A walk through minibinder mutations against an IS200-like protein

The starting design was a helical minibinder of 72 residues that laid its first and third helices against a largely helical surface of its target, a transposase IS200-like domain-containing protein from Muribaculaceae. All structures and all effects of sequence changes described here were inferred by computational prediction, not measured.

Target sequence: MKRRLYHICYTSHLEVFCRSYKDYCMMFNCIAQAMLKTQSNLLAYSIMSTHVHIICECFSPSDLVKRIRSSYVQMFNYRYCRRGSLGEESFFCDSLEGRRHVTTAISYVVRNPLHHEVCANPYAYPFSSIGQYFRDCRKKNKTS

Starting binder sequence: NPYEEFVKAYDKFMDKIEEYMKNGSISAEEILKAVEEFVKEVSKIGNPDLQQMSYFAVLLVLSMVKQYLEQQ

A model of the two together, with the target as the first chain:
């Protein structure tokens, strides 16, 4: 069986995934754990309050998303004293073919107005909404 | 529940890091102590997946602190 390239978007329309910077960080940790557990390669990501974009190589997008959802929702439910699922049951998934398709998808994901590139680690930092969130909080000092 | 124990340890760790960043007084020694305490607390849970997640959490925090210091 072979890993394939995907653009995945895990979305919530009823509730936000991330209410505070700790949630953004936790979502990233859940994504990283899921990548390790499924022997997947993370190429780019963007974490927003209601959307999580992932560009990766994986064997099964559904298994990957299931793992992310399982770990994150348990922690979210504990933190906010809630029960049940979080986010939409289905997720967006697009197969990426060829170098140009991949680079276009990566550019789309990382060019969110809230994110900017930094040269130290091109996939870890400039693609993280967590970094953008901290910059916005310092600049405006306005987050709840 | 091991996930509940993890969130408790994680939130304590993140609150401490945020405090250091707000005070503008971040030292490698304080960060290292916070990291050691966090990883030790998670190790007591006895869950290998959560132990691995603690390492990802530490790497993310170090990246955030590095970014913060570079923008000072």
């Amino acid at each position: 069986m072979k890993r394939r390239l995907y653009h995945i978007c895990y979305t919530s329309h009823l509730e936000v995934f991330c209410r505070s910077y700790k949630d953004y960080c936790m979502m990233f940790n859940c994504i990283a754990q899921a990548m390790l557990k499924t022997q997947s390669n993370l190429l780019a990501y963007s974490i927003m309050s209601t959307h999580v974009h992932i560009i990766c190589e994986c064997f099964s997008p559904s298994d990957l998303v299931k793992r992310i959802r399982s770990s994150y929702v348990q922690m979210f439910n504990y933190r906010y004293c809630r029960r049940g699922s979080l986010g939409e049951e289905s997720f967006f998934c697009d197969s990426l073919e060829g170098r140009r398709h991949v680079t276009t998808a990566i550019s789309y994901v990382v060019r969110n107005p809230l994110h900017h590139e930094v040269c130290a680690n091109p996939y870890a930092y400039p693609f993280s909404s967590i970094g953008q969130y901290f910059r916005d909080c310092r600049k405006k000092n306005k987050t709840s | 529940n091991p996930y509940e124990e993890f969130v408790k340890a994680y939130d304590k760790f993140m609150d401490k890091i945020e405090e250091y960043m707000k005070n503008g007084s971040i030292s490698a020694e304080e960060i290292l102590k916070a990291v050691e305490e966090f990883v030790k607390e998670v190790s007591k849970i006895g869950n290998p997946d959560l132990q691995q997640m603690s390492y990802f959490a530490v790497l993310l925090v170090l990246s955030m602190v590095k970014q913060y210091l570079e923008q000072q």

Along the binder's first helix, Y3, F6, V7, Y10 and M14 covered a target surface that included C25, M26, M75 and Y78, while binder D11 and D15 formed salt bridges with target R79 and K22. From the third helix, binder M53, F56, L60 and M64 rested on the target stretch from C25 to L36, and binder D49 paired with target K37. This design began as the current lead, the best so far, from which each variant was made and against which it was judged.

The first variant, Q67E with Q71S, came out level in the prediction and was not kept. Both positions lay near the end of the third helix. Binder Q67 had only grazed target Y125, and the glutamate sat near the like charge of target D136 with no evident net cost. Binder position 71 made no lasting contact either way.

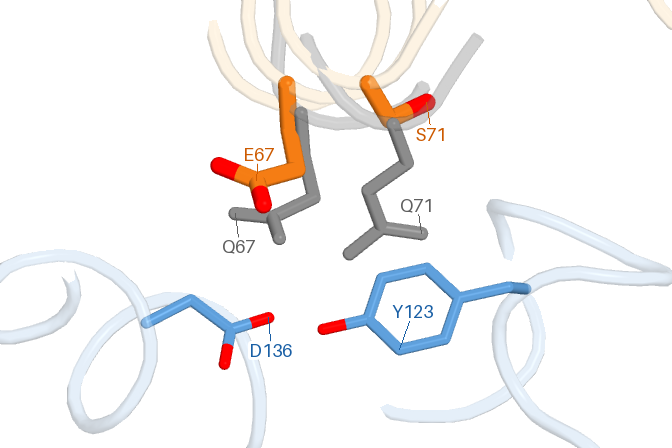
Q67E and Q71S near target Y123 and D136, with the old binder laid onto the new pose, old side chains in gray, new ones in orange and target residues in blue. Each close-up shows one of several predicted models, with close polar atoms joined by dashes; a bond that most other predictions lack is treated as absent in the text.

K8E with L50I was predicted to be harmless but brought no gain. In the first helix, the glutamate still leaned on target Y78 and added a hydrogen bond to it. In the third, the isoleucine lost a faint contact with target M75.

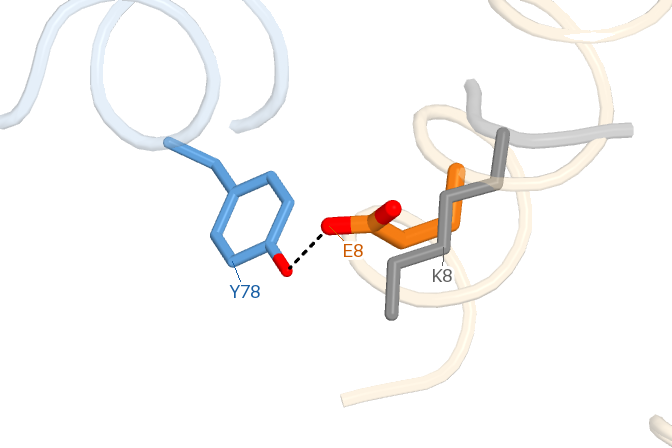
Binder K8E beside target Y78.

D49S with M53S, both in the third helix, came out far behind in the prediction. Binder D49's salt bridge to target K37 became a hydrogen bond. Binder M53 had nestled against target N29, C30, Q33 and M75, whereas serine offered only hydrogen bonds to N29 and Q33. Small polar groups probably could not replace the lost charge and nonpolar bulk, though the two effects were not separated.

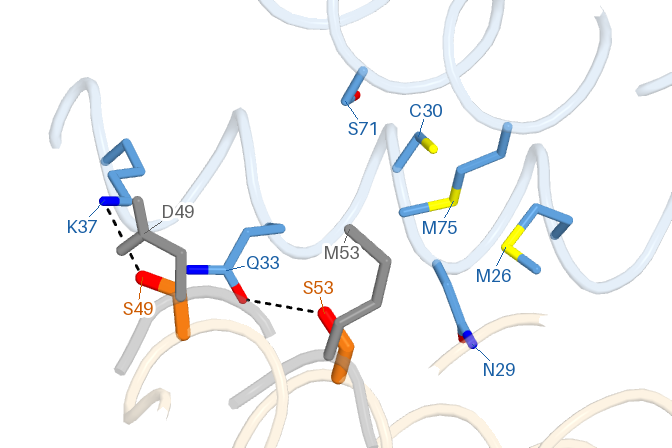
M53S and D49S with target N29, C30, Q33, K37 and M75.

Y3F with M64V was predicted to be harmful. Without its hydroxyl, the binder ring at position 3 kept target Q74 and M75 but lost S71. The shorter valine gave up methionine's contact with target C25 and merely brushed target Y21. Which change mattered remained unclear.

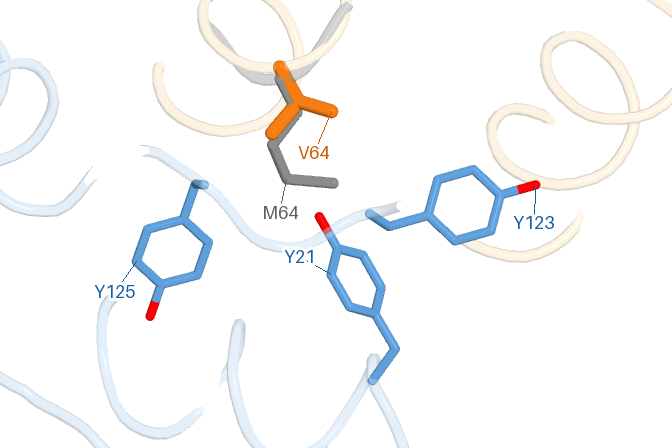
M64V near target Y21, Y123 and Y125, with the old binder laid onto the new pose.

Combining M14E with S63F was predicted to be severely damaging. Binder M14 had lain against target Y21, K22 and C25, while binder S63 had no regular partner. The variant could not be placed reliably, so its contacts were unknown. A charge in methionine's snug site may have been costly, as may a bulky ring at position 63.

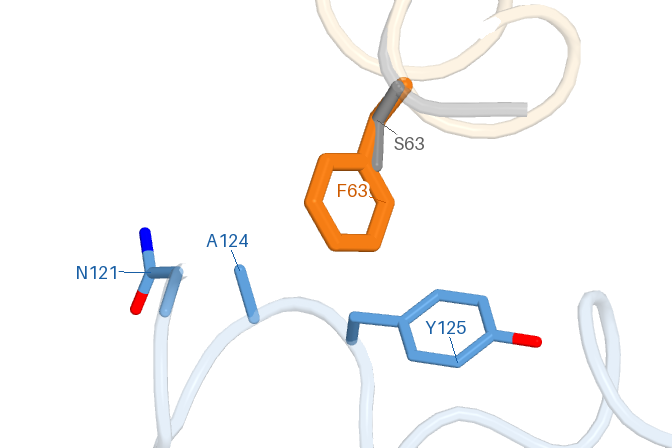
S63F near target N121, A124 and Y125, with the variant laid onto the earlier pose.

E4A with Q67F was predicted to be tolerated, leaving the current lead in place. Alanine still touched target Y78, suggesting that binder position 4 did not need its charge. The phenylalanine reached target Y123 and A124, but the added contact brought the pair no net benefit.

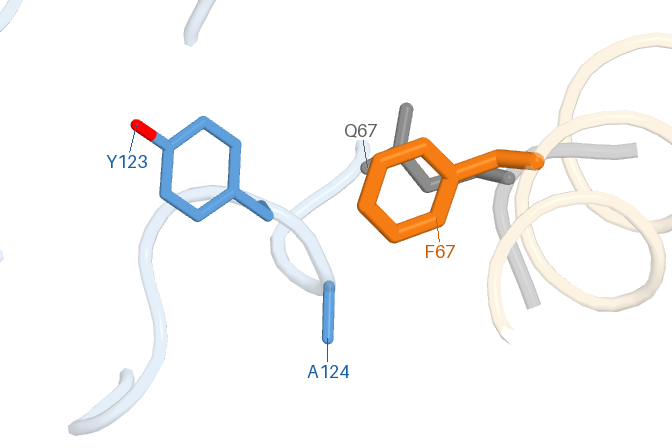
Q67F beside target Y123 and A124, with the old binder laid onto the new pose.

The prediction put F6L with V7R far behind. In the current lead, binder F6 touched target M26 and M75, and binder V7 touched target M75 and Y78. No trustworthy arrangement emerged for the variant. A long, charged arginine plausibly suited this hydrophobic patch poorly, although losing the aromatic ring could also have contributed.

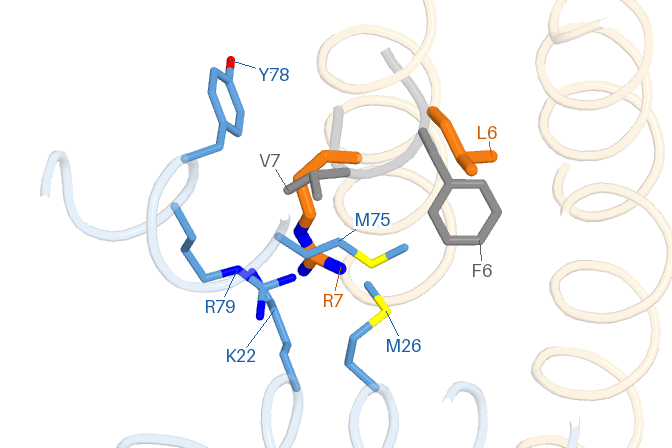
V7R and F6L near target M26, M75, Y78 and R79, with the variant laid onto the earlier pose.

L60P with M64L came out behind in the prediction. Binder L60 had spanned target C25 and F28, and proline retained only F28. At binder position 64, leucine met target Y21 instead of C25. Proline lacks the backbone hydrogen that helps hold a helix together, making it a reasonable suspect, though it was not tested alone.

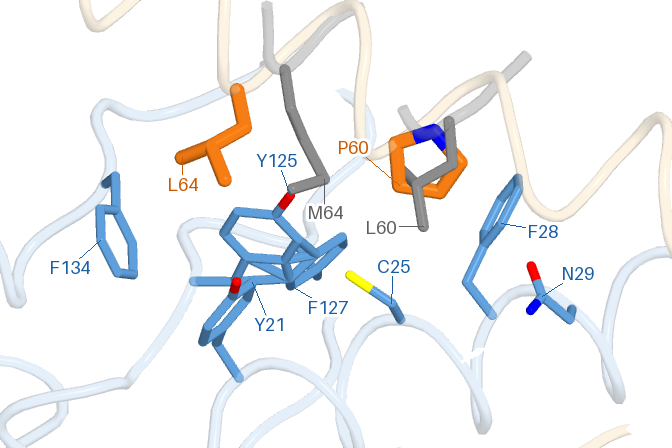
L60P and M64L with target Y21, C25 and F28.

D11T with L50F was predicted to be damaging. Threonine reduced the salt bridge with target R79 to a hydrogen bond and touched target K22, while phenylalanine settled against target M75. Binder Y10 and E18 also gained interactions with target K22. Losing the charge pair may have outweighed these additions.

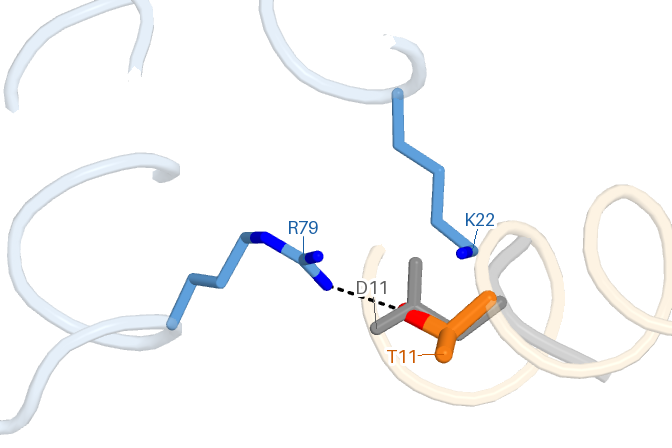
Binder D11T with target K22 and R79.

With M14V and E18D, the design fell far behind in the prediction. Valine kept target Y21 and K22 but lost target C25 and a backbone hydrogen bond to Y21. Aspartate preserved glutamate's contacts with target Y21. The binder also shifted on the target, perhaps because two shortened side chains changed how its first helix was seated.

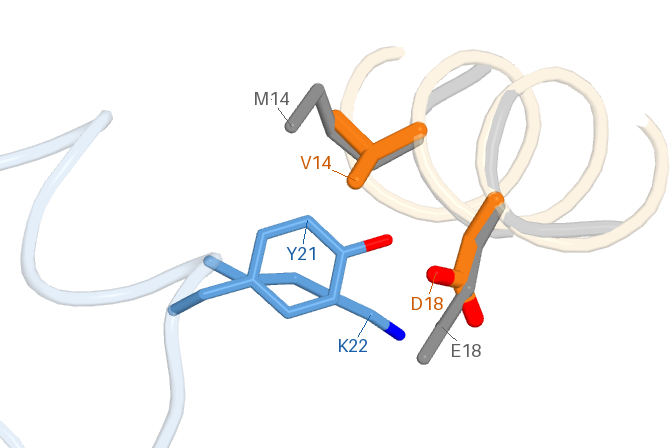
M14V and E18D beside target Y21 and K22, with the old binder laid onto the new pose.

Q67E with Y68A made little difference in the prediction and was set aside. This time the glutamate formed a salt bridge with target R135, while binder position 68 had no stable contact before or after. The varied partners and similar outcomes at binder position 67 suggested that it contributed little.

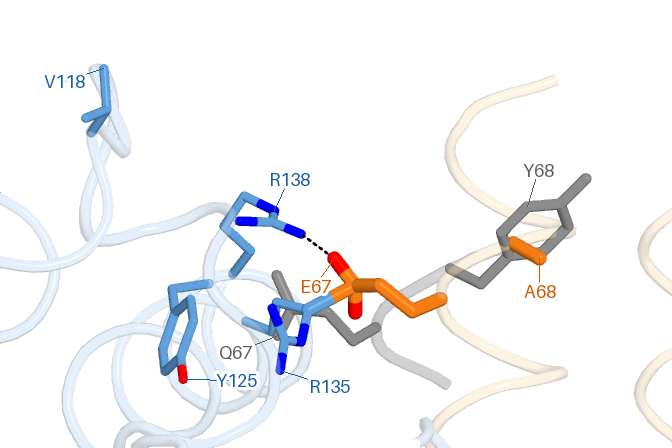
Q67E and Y68A near target Y125, R135 and R138.

V7G with L60Q was predicted to be very harmful. Glycine, having no side chain, scarcely reached target M75 and Y78, where valine had rested. Glutamine stayed against target C25 and F28 but put a polar amide on that nonpolar surface, and binder M53 lost its contact with target M75. Poorer hydrophobic packing from both helices was a likely cause.

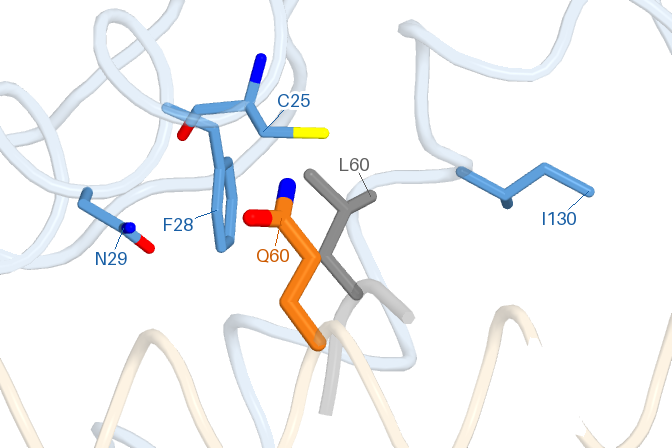
Binder L60Q with target C25, F28, N29 and I130.

P48E with Q52E came out ahead in the prediction, and both mutations passed into the current lead. Early in the third helix, binder E52 kept glutamine's contact with target L36 and added a hydrogen bond to target Q33 and a salt bridge to target K37. Binder E48 had no consistent partner. Elsewhere, binder Y10 gained a hydrogen bond to the backbone of target K22, and binder F56 reached target N29. Glutamate offers nearly glutamine's shape with a charge that complements lysine, a plausible explanation, although neither mutation was isolated.

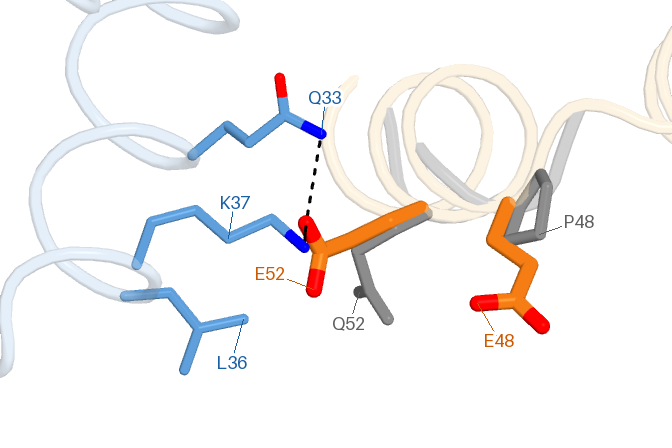
Q52E and P48E near target Q33, L36 and K37, with the old binder laid onto the new pose.

V7I with A57P landed far behind the new current lead in the prediction. Isoleucine kept target M75 and Y78 but lost valine's contact with target R79. In the middle of the third helix, proline pressed on target N29, which alanine had only skimmed, and binder M64 came away from target C25. The proline may have distorted that helix.

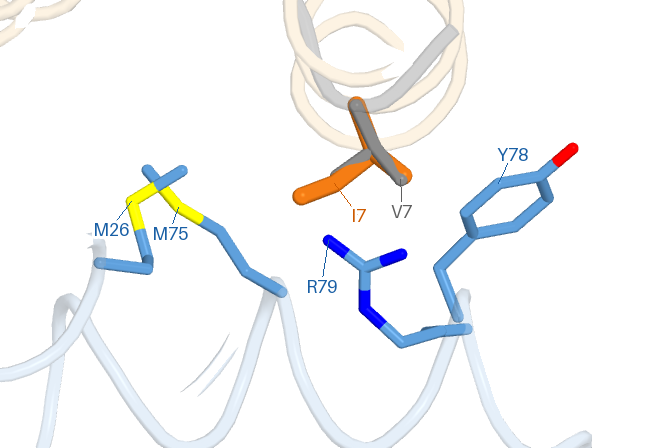
Binder V7I with target M26, M75, Y78 and R79.

M53I with M64I was predicted to be advantageous, and the variant became the current lead. Binder I53 kept target Q33 and M75 but gave up N29 and C30, while binder I64 kept target Y21 but gave up C25. These losses did not explain the improvement. Nearby, however, binder E48 gained a salt bridge to target K37, and binder E52 settled against the same lysine. The more compact side chains may have let the third helix sit more favorably.

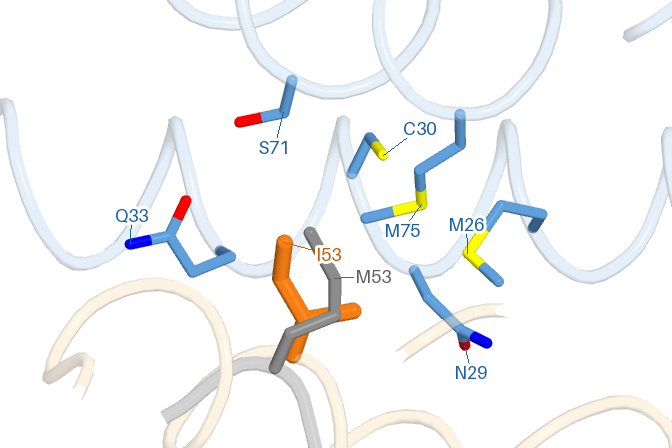
Binder M53I with target N29, C30, Q33 and M75.

Y10F with Y68H was predicted to be highly damaging. Binder Y10 had rested on target M26 and hydrogen-bonded to the backbone of target K22, whereas binder Y68 had no regular partner. The variant's placement was too uncertain to read contacts from. Since phenylalanine lacks tyrosine's hydroxyl, loss of that hydrogen bond was a plausible cause.

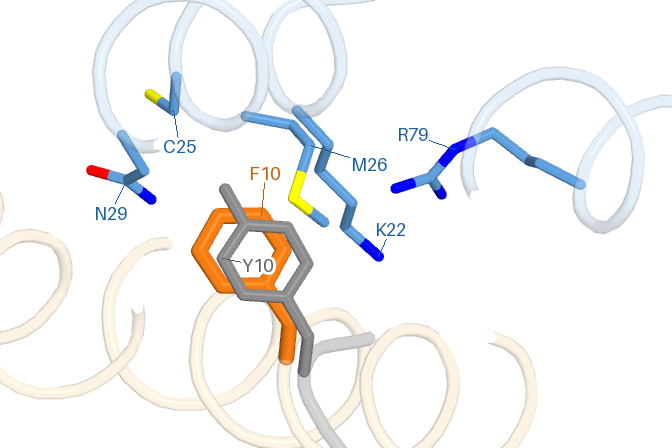
Binder Y10F near target K22, C25 and M26.

Y10F with M14K also came out far behind in the prediction, again without a dependable arrangement. Besides removing the hydroxyl, it put a positive charge where binder M14 had lain against target K22 and C25, so repulsion between lysines was possible. Two poor outcomes strengthened the suspicion of Y10F, though it never appeared alone.

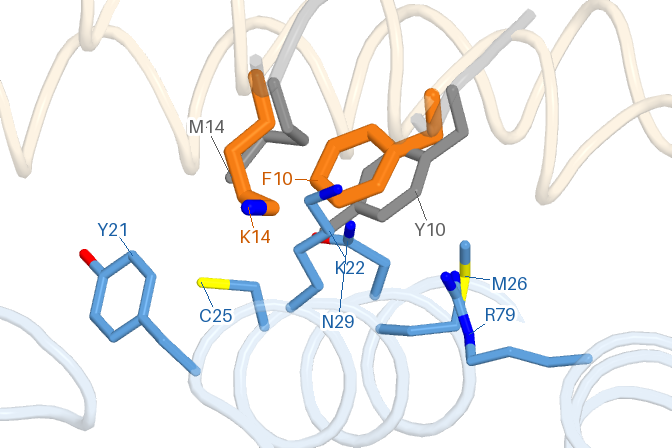
Y10F and M14K near target Y21, K22, C25 and M26, with the variant laid onto the earlier pose.

E18Q with Q71L was predicted to be severely harmful, and the variant could not be positioned with confidence. Neither binder E18, in the first helix, nor binder Q71, at the end of the third, had a lasting target contact in the current lead, so the contacts left this result unexplained.

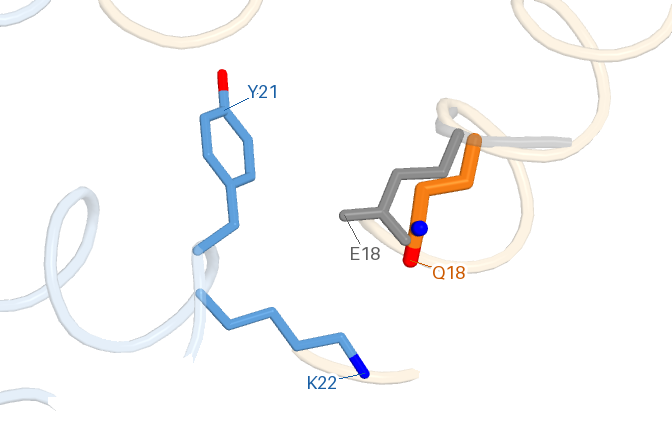
E18Q near target Y21 and K22, with the variant laid onto the earlier pose.

The best design overall carried P48E, Q52E, M53I and M64I, all in the third helix. It came out far ahead of the starting design in the prediction, and its interface was modelled with confidence.

Final binder sequence: NPYEEFVKAYDKFMDKIEEYMKNGSISAEEILKAVEEFVKEVSKIGNEDLQEISYFAVLLVLSIVKQYLEQQ

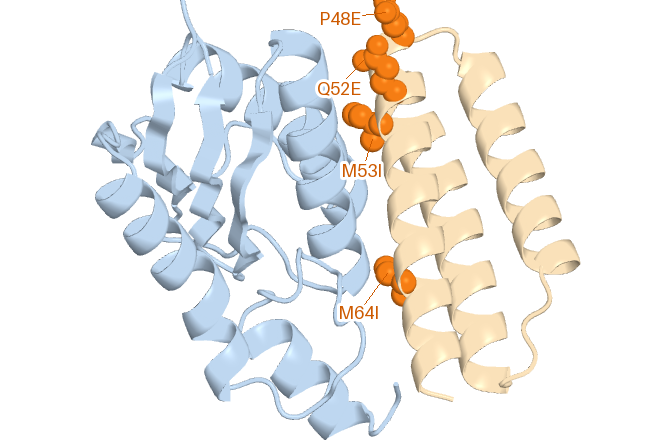
The final complex, with the target in pale blue, the binder in pale orange and the side chains that differ from the start as orange spheres.

In the binder's first helix, the predictions favored aromatic Y3 and F6 and a compact nonpolar V7 around target M75, tyrosine at position 10 to meet target M26 and the backbone of K22, and methionine at 14 against target K22 and C25. Acidic binder D11 and D15 paired with target R79 and K22. In the third helix, they favored an acidic cluster at binder positions 48, 49 and 52 facing target K37, followed by a hydrophobic stripe of I53, F56, L60 and I64 running from target M75 and L36 past F28 to Y21. The substitutions tried at binder positions 4, 8 and 67 were tolerated.

The predictions disfavored variants with a charge at binder position 7 or 14, glycine at 7, polar residues at 53 or 60, proline within the third helix, loss of the Y10 hydroxyl, or replacement of D11 or E18. Because every variant changed two residues, each of these preferences for a single position remains an inference.